Minibinder design against a Clostridium estertheticum DUF3862 protein

The target is a DUF3862 domain-containing protein from Clostridium estertheticum, and the sequence used here may be a single domain of it. The site is a face of β-strands and their bordering loops, mixing methionines with polar side chains.

Target sequence: MTKAKFTEIQNGMNYEEVTKIIGGPGEVLSESGTKGDAYYTVMYQYEGIGSMGANSNLMFQGNKLMNKAQLGLK

Starting binder sequence: QEEEEEKEVKKFMKDFMKAFQEAMKKGSKEALRKLLERVVEFVKKISGAEEVEVVAPLPDGSEARRFTFRPSGFSSPRVATTLRQLLENVLQAQ

Predicted structure:
């Protein structure tokens, strides 16, 4: 994950769209509910390019991105 | 020490995700407000920070609320990113 890719990712995108931008799957940090349900909630973490330990988190609900956060991306 | 931080955060994350999902399903702003308080207290506990600052836009684009986030007690960048996101998610959902 780069800063440019992180910036391109927008709330409301689904996991498939986000995965195409990033170029790979995320690691599931935590989830609640059943996949496919409107309130299925999952948080993914991605290794980043940049400072040591650069990373980002993306949280989806109902397969729509709700919010994103990052540290150290370039 | 970093491993211990990640274990504590992972345990809290399990409870957070369930509570957040239930609050959103019910549309309960009270449950979200209580969850925000729990997240703030957890961040203060694990990091030693007195305040947590998060800037989240309102639906109209204005700023809603600020919490001071100072990752001075965190050893893991991944923990810092996760805790920031927990705060932002709940704040944005209100």
């Amino acid at each position: 994950m780069t800063k440019a890719k992180f910036t391109e990712i927008q709330n409301g995108m689904n996991y498939e769209e986000v995965t195409k931008i990033i170029g790979g799957p995320g690691e599931v940090l935590s989830e609640s509910g059943t996949k496919g349900d409107a309130y299925y909630t999952v948080m993914y973490q991605y290794e980043g390019i940049g400072s040591m330990g650069a990373n980002s988190n993306l949280m989806f609900q109902g397969n729509k991105l709700m919010n994103k956060a990052q540290l150290g991306l370039k | 020490q970093e491993e211990e931080e990640e274990k504590e955060v992972k345990k809290f994350m399990k409870d957070f995700m369930k509570a957040f999902q239930e609050a959103m399903k019910k549309g309960s702003k009270e449950a979200l407000r209580k969850l925000l308080e729990r997240v703030v207290e957890f961040v203060k506990k694990i990091s030693g920070a007195e305040e947590v600052e998060v800037v989240a836009p309102l639906p109209d684009g204005s700023e809603a609320r600020r919490f001071t986030f100072r990752p001075s007690g965190f050893s893991s960048p991944r923990v810092a990113t996760t805790l920031r996101q927990l705060l932002e998610n709940v704040l944005q959902a209100q």

The 94-residue minibinder meets this face with helices 1 and 3. All structures and effects on binding described here come from computer prediction, not from experiments. Each design is compared with the current lead, initially the starting binder, and substitutions always refer to the binder.

The first design, T82→I in helix 3, ranks about level with the start. Threonine hydrogen-bonds to target N57, whereas isoleucine rests against target L29. Trading a polar contact for a nonpolar one appears to come out even, and the substitution is not kept.

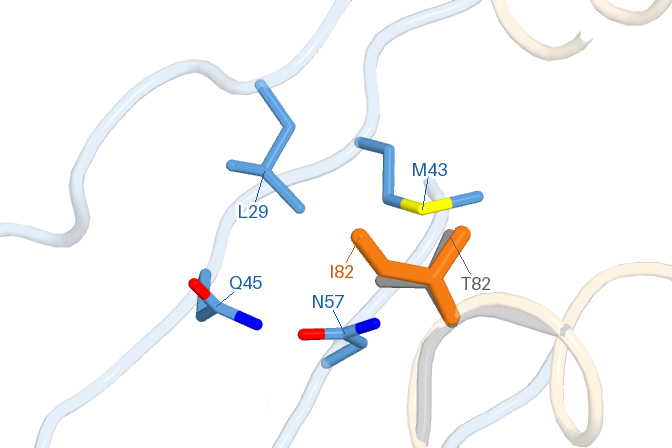
T82→I with target L29, M43, Q45 and N57, showing the old side chain in gray, the new one in orange and target residues in blue. Throughout, dashed lines are the polar contacts of just the one model drawn; the text follows the consensus of the predictions, so the two can differ.

With M17→L, Q85→N and Q92→N together, the design ranks worse. In helix 1, L17 keeps the methionine's contacts. In helix 3, N85 exchanges hydrogen bonds to the backbone of target N57 and N67 for bonds to target N55, while the shorter N92 loses the bond to the target M66 backbone. Reduced reach may matter, but the cost cannot be assigned to one substitution.

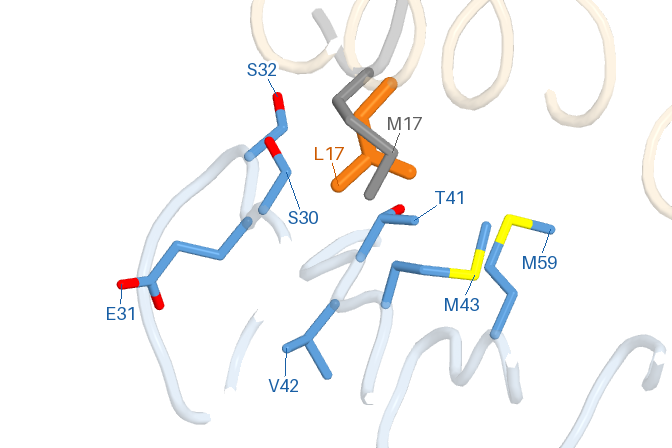
M17→L beside target S30, E31, T41, V42, M43 and M59.

Combining M13→L, Q21→E and V54→E gives a design that ranks better and becomes the current lead. In helix 1, L13 retains target S30 and M43 and adds L29, plausibly extending the hydrophobic contact. E21 still hydrogen-bonds to target S32 and lies against Y39, though the glutamine's bonds to their backbones are gone. Loop position 54 has no lasting contact with the target either way. Which substitution helps is unresolved.

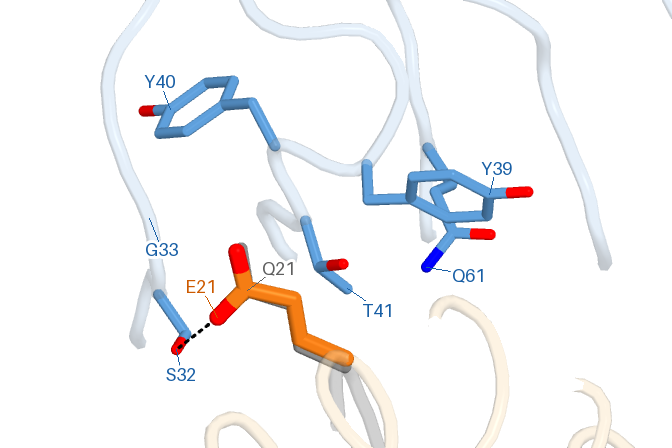
Q21→E near target S32, G33 and Y39.

P77→T with Q85→E, both in helix 3, ranks far worse, and the binder settles in a different position. T77 loses the proline's contact with target G53 and its backbone bond to target N55. E85 only grazes target N67, K68 and A69, where glutamine lay among M43, N57, L58 and A69 and bonded to the backbone. Glutamate is charged and cannot donate hydrogen bonds, which may suit this enclosed spot poorly, although the proline substitution could also contribute.

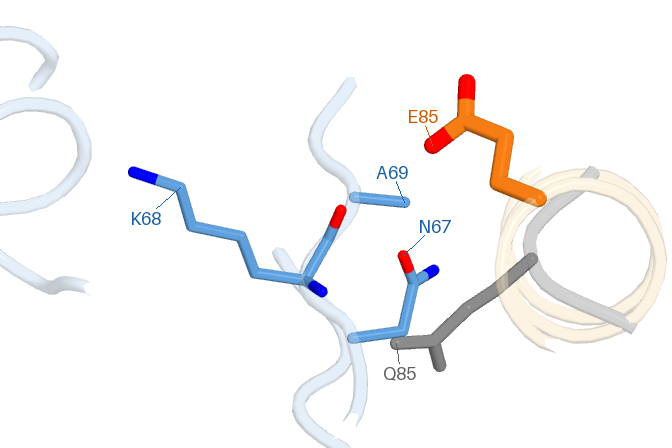
Q85→E with target N67, K68 and A69, the old binder superimposed on the new pose.

The helix 1 set L13→V, F16→M and F20→V ranks far worse than the current lead. V13 loses target L29 and hardly reaches S30 and M43. The phenylalanines covered target M59, with F20 also on M66, and neither replacement holds a contact. The likely cause is the combined loss of nonpolar bulk over the target's methionines.

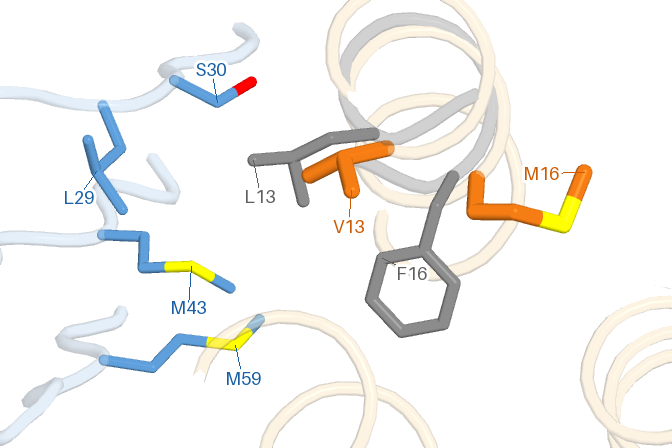
L13→V and F16→M with target L29, S30, M43 and M59.

On its own, N89→T in helix 3 ranks better, and this design takes over as the current lead. Threonine keeps the contact with target M59 and makes a hydrogen bond to target N67 that the asparagine lacked in the previous lead. Binder Q85 also gains a bond to target N57. A methyl beside a hydroxyl seems well suited to this boundary between nonpolar and polar surface.

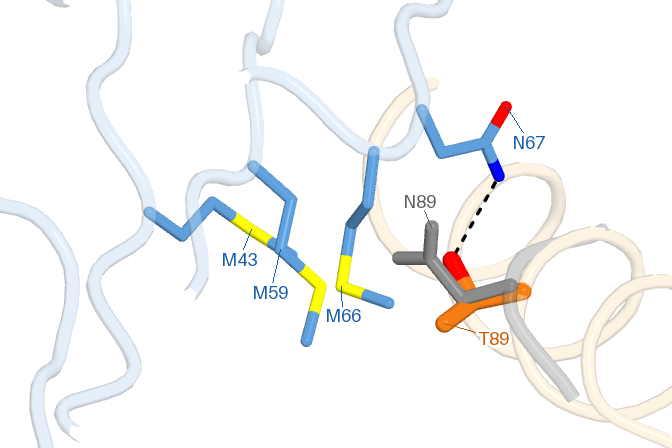
N89→T among target M43, M59, M66 and N67.

T82→D leaves the ranking essentially unchanged and is not adopted. Aspartate preserves the threonine's hydrogen bond to target N57, and the position appears to tolerate a negative charge.

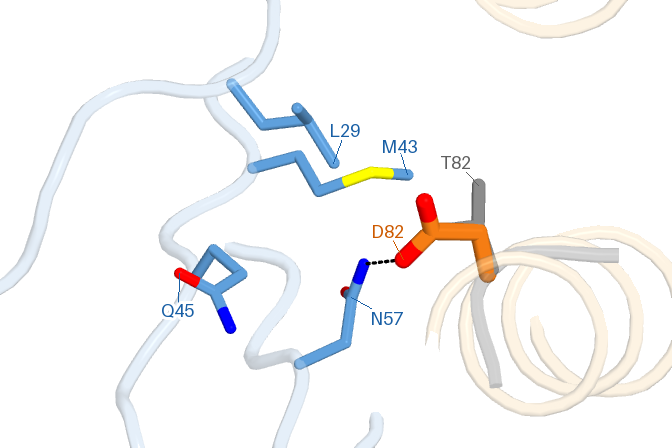
T82→D with target L29, M43, Q45 and N57.

The Q85→L design also ranks alongside the current lead, which stays. Leucine gives up the glutamine's hydrogen bonds to target N57 and N67, but fits among M43, N57, L58, N67, K68 and A69. The broader packing may make up for the missing bonds.

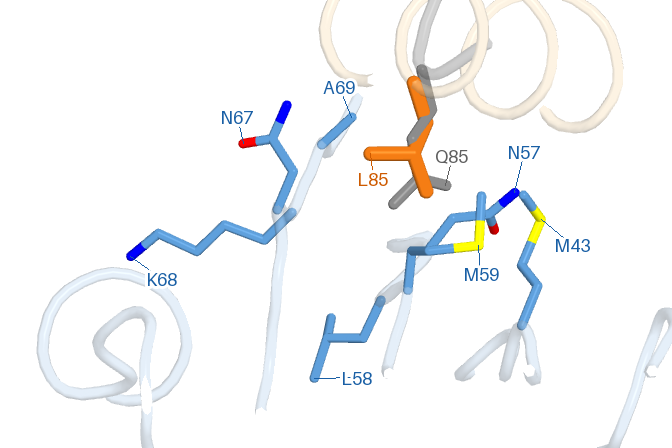
Q85→L surrounded by target M43, N57, L58, N67, K68 and A69.

T81→V in helix 3 ranks worse. Valine is nearly the same shape as threonine, keeps its contacts with target N55, N57, A69 and Q70, and adds L71. It cannot make the hydrogen bond to target N55, however, so the missing hydroxyl is the probable cause.

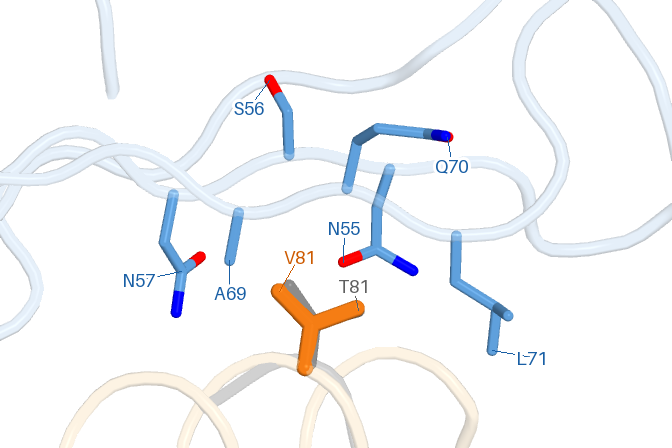
T81→V with target N55, N57, A69, Q70 and L71.

A design carrying K18→Q, E21→Y and T82→L ranks worse. In helix 1, Q18 gains a hydrogen bond to target S32, while Y21 replaces the glutamate's bonds to target S32 and the G33 backbone with one to D37. L82 swaps its bond to target N57 for contact with M43. Binder L13 also loses target M43, and binder P77 its bond to target N55. The new contacts do not seem to repay these losses, though no substitution can be singled out.

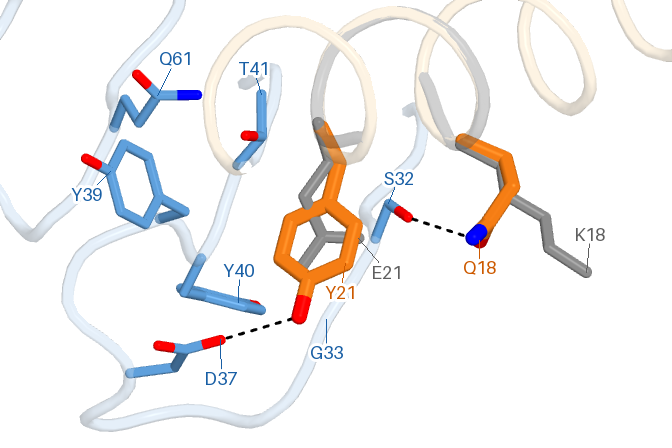
E21→Y and K18→Q near target S32, G33, D37 and Y39.

Pairing T82→I with Q85→N ranks better, and both enter the current lead. I82 drops the bond to target N57 and lies against L29 and M43. N85 stays among target M43 and A69, hydrogen-bonding to N57 and N67, and binder E88 gains a bond to target N67. T82→I alone made no difference earlier, and Q85→N was part of a design that ranked worse, so the gain may depend on the pairing or on the substitutions adopted since.

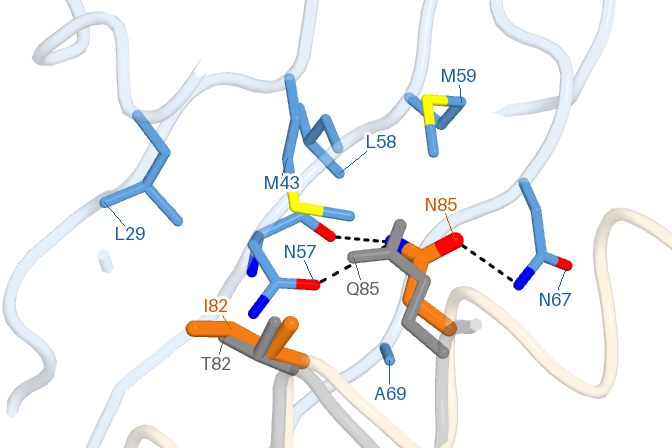
Q85→N and T82→I with target L29, M43, N57, N67 and A69.

Together, E21→S, R78→L and L86→F rank worse. S21 bonds to the target Y39 backbone but loses the glutamate's bonds to S32 and G33 and its packing against S32 and Y39. In helix 3, L78 still touches target Q45, and F86 reaches target M43 and M59 more fully than leucine did. The clearest loss is at position 21, although crowding by F86 or removal of the arginine could also matter.

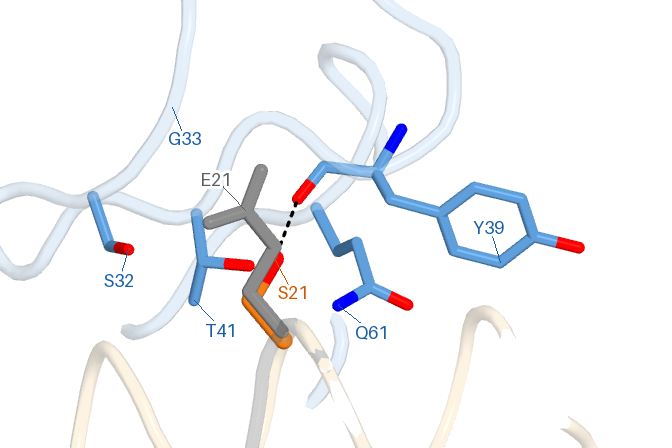
E21→S beside target S32, G33 and Y39.

For T81→S, the ranking hardly moves, and threonine stays. Serine sheds most of the packing but keeps the hydrogen bond to target N55 and adds one to N57. Set beside the valine result, this suggests that the hydroxyl matters more here than the methyl.

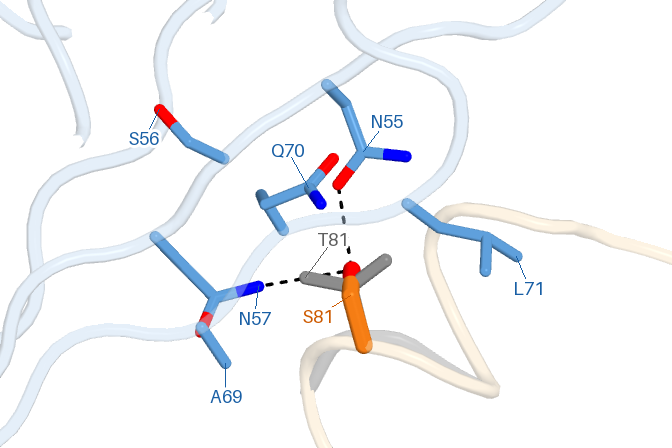
T81→S with target N55, S56, N57, A69 and Q70.

M17→W plus E88→Y ranks worse than the current lead. Tryptophan keeps target T41, M43 and M59 but loses S30, E31 and V42, perhaps because a rigid ring follows the strands less well than a flexible chain. In helix 3, Y88 merely brushes target N67, and both position 88 and binder Q92 lose their bonds to it. Either substitution could be responsible.

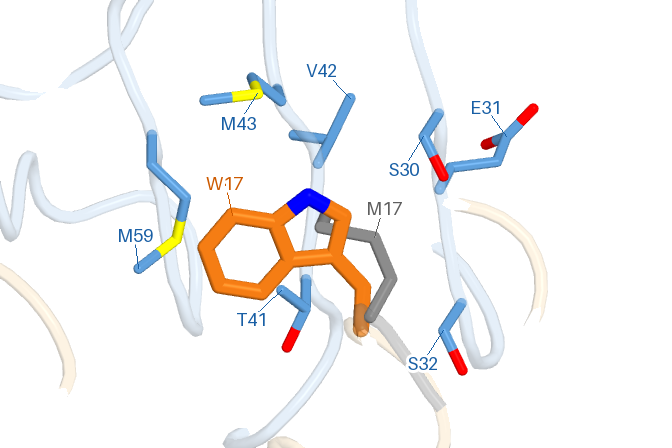
M17→W over target S30, E31, T41, V42, M43 and M59.

The P77→F design ranks no better and no worse, and is set aside. Phenylalanine keeps target G53 and reaches L71 and G72, but the backbone bond to target N55 disappears. Added surface may offset that loss, and proline itself appears dispensable.

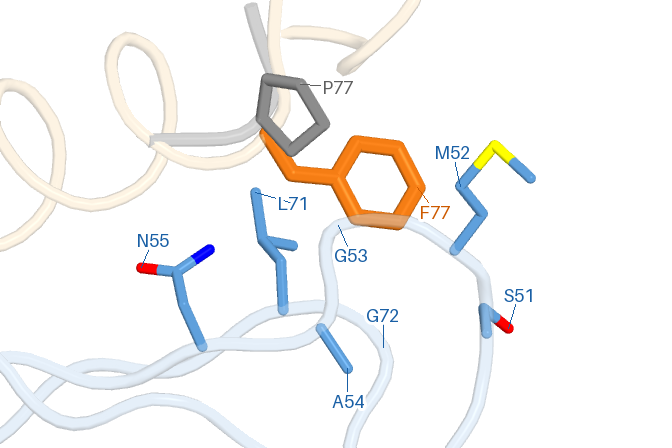
P77→F near target G53, N55, L71 and G72.

With M17→L, P59→A and L83→M, the design ranks about the same and is not carried forward. L17 still touches target S30, E31, T41 and M59, while losing V42 and M43. Neither loop position 59 nor helix 3 position 83 engages the target consistently, before or after. Leucine thus seems acceptable at 17 in this background.

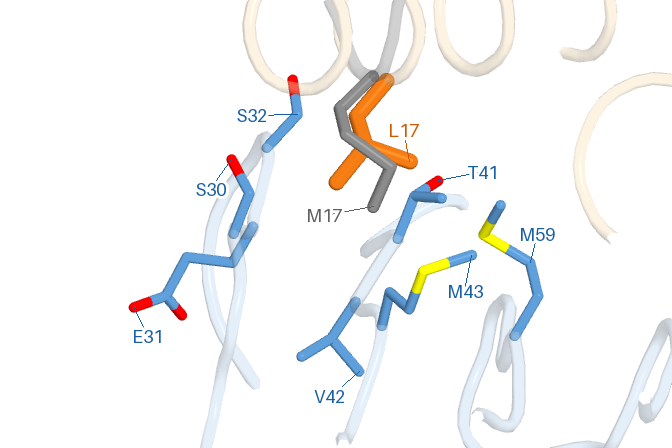
M17→L with target S30, E31, T41, V42, M43 and M59.

The single substitution F20→S ranks worse. The ring lay against target T41 and M66, whereas serine only just reaches target Q61. A small polar residue presumably leaves this partly hydrophobic patch uncovered.

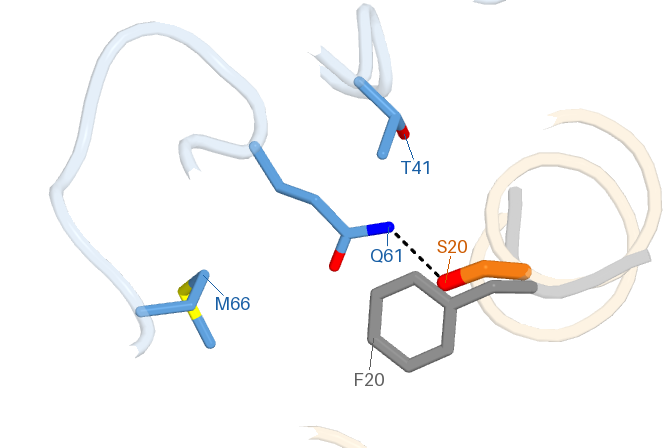
F20→S with target T41, Q61 and M66.

A80→G in helix 3 has no clear effect on the ranking and is not kept. Alanine only skims target L71, and glycine loses that touch. Binder P71 also leaves target L71 and binder P77 loses its bond to target N55, so these peripheral contacts appear to count for little.

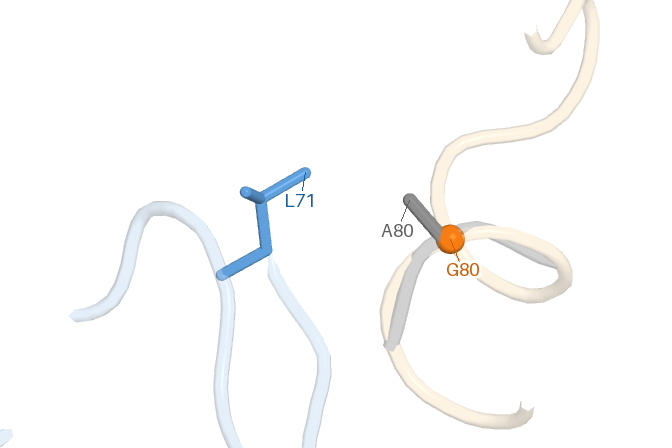
A80→G next to target L71.

The best design overall is the lead formed by adding T82→I and Q85→N, which also carries M13→L, Q21→E, V54→E and N89→T. It ranks far better than the start, and its interface is predicted with confidence.

Final binder sequence: QEEEEEKEVKKFLKDFMKAFEEAMKKGSKEALRKLLERVVEFVKKISGAEEVEEVAPLPDGSEARRFTFRPSGFSSPRVATILRNLLETVLQAQ

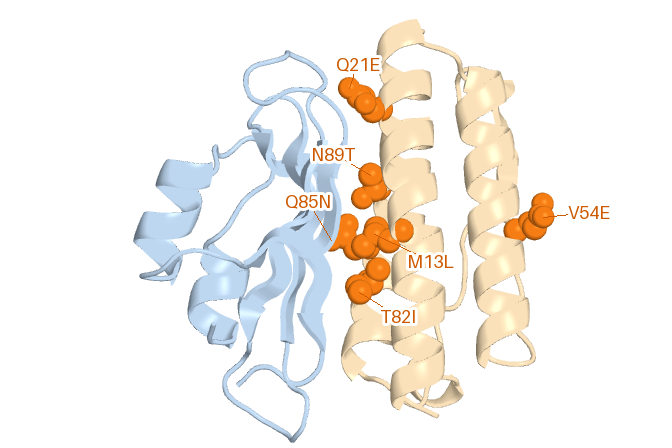
The final complex, with the target in pale blue, the binder in pale orange and side chains that differ from the start as orange spheres.

The predictions favor a binder that covers the target's nonpolar patch with helix 1 and meets its asparagines with helix 3. On helix 1, that means L13, F16, methionine or leucine at 17, and F20 over target L29, T41, M43, M59 and M66, with E21 bonding to target S32 and G33. Serine at 20 lowers predicted binding by itself. Smaller residues at 13, 16 and 20, tryptophan at 17, and serine or tyrosine at 21 also look unfavorable, though only on the evidence of combined substitutions.

On helix 3, the predictions favor a small hydroxyl residue at 81 for target N55, rather than valine. Position 85 takes an uncharged side chain, best of all asparagine alongside I82, while glutamate there is suspect. E88 and Q92 supply bonds to target N67. Threonine ranks better than asparagine at 89, although its direct contacts do not persist in the final model. Positions 77, 80 and 82 each tolerate at least some change.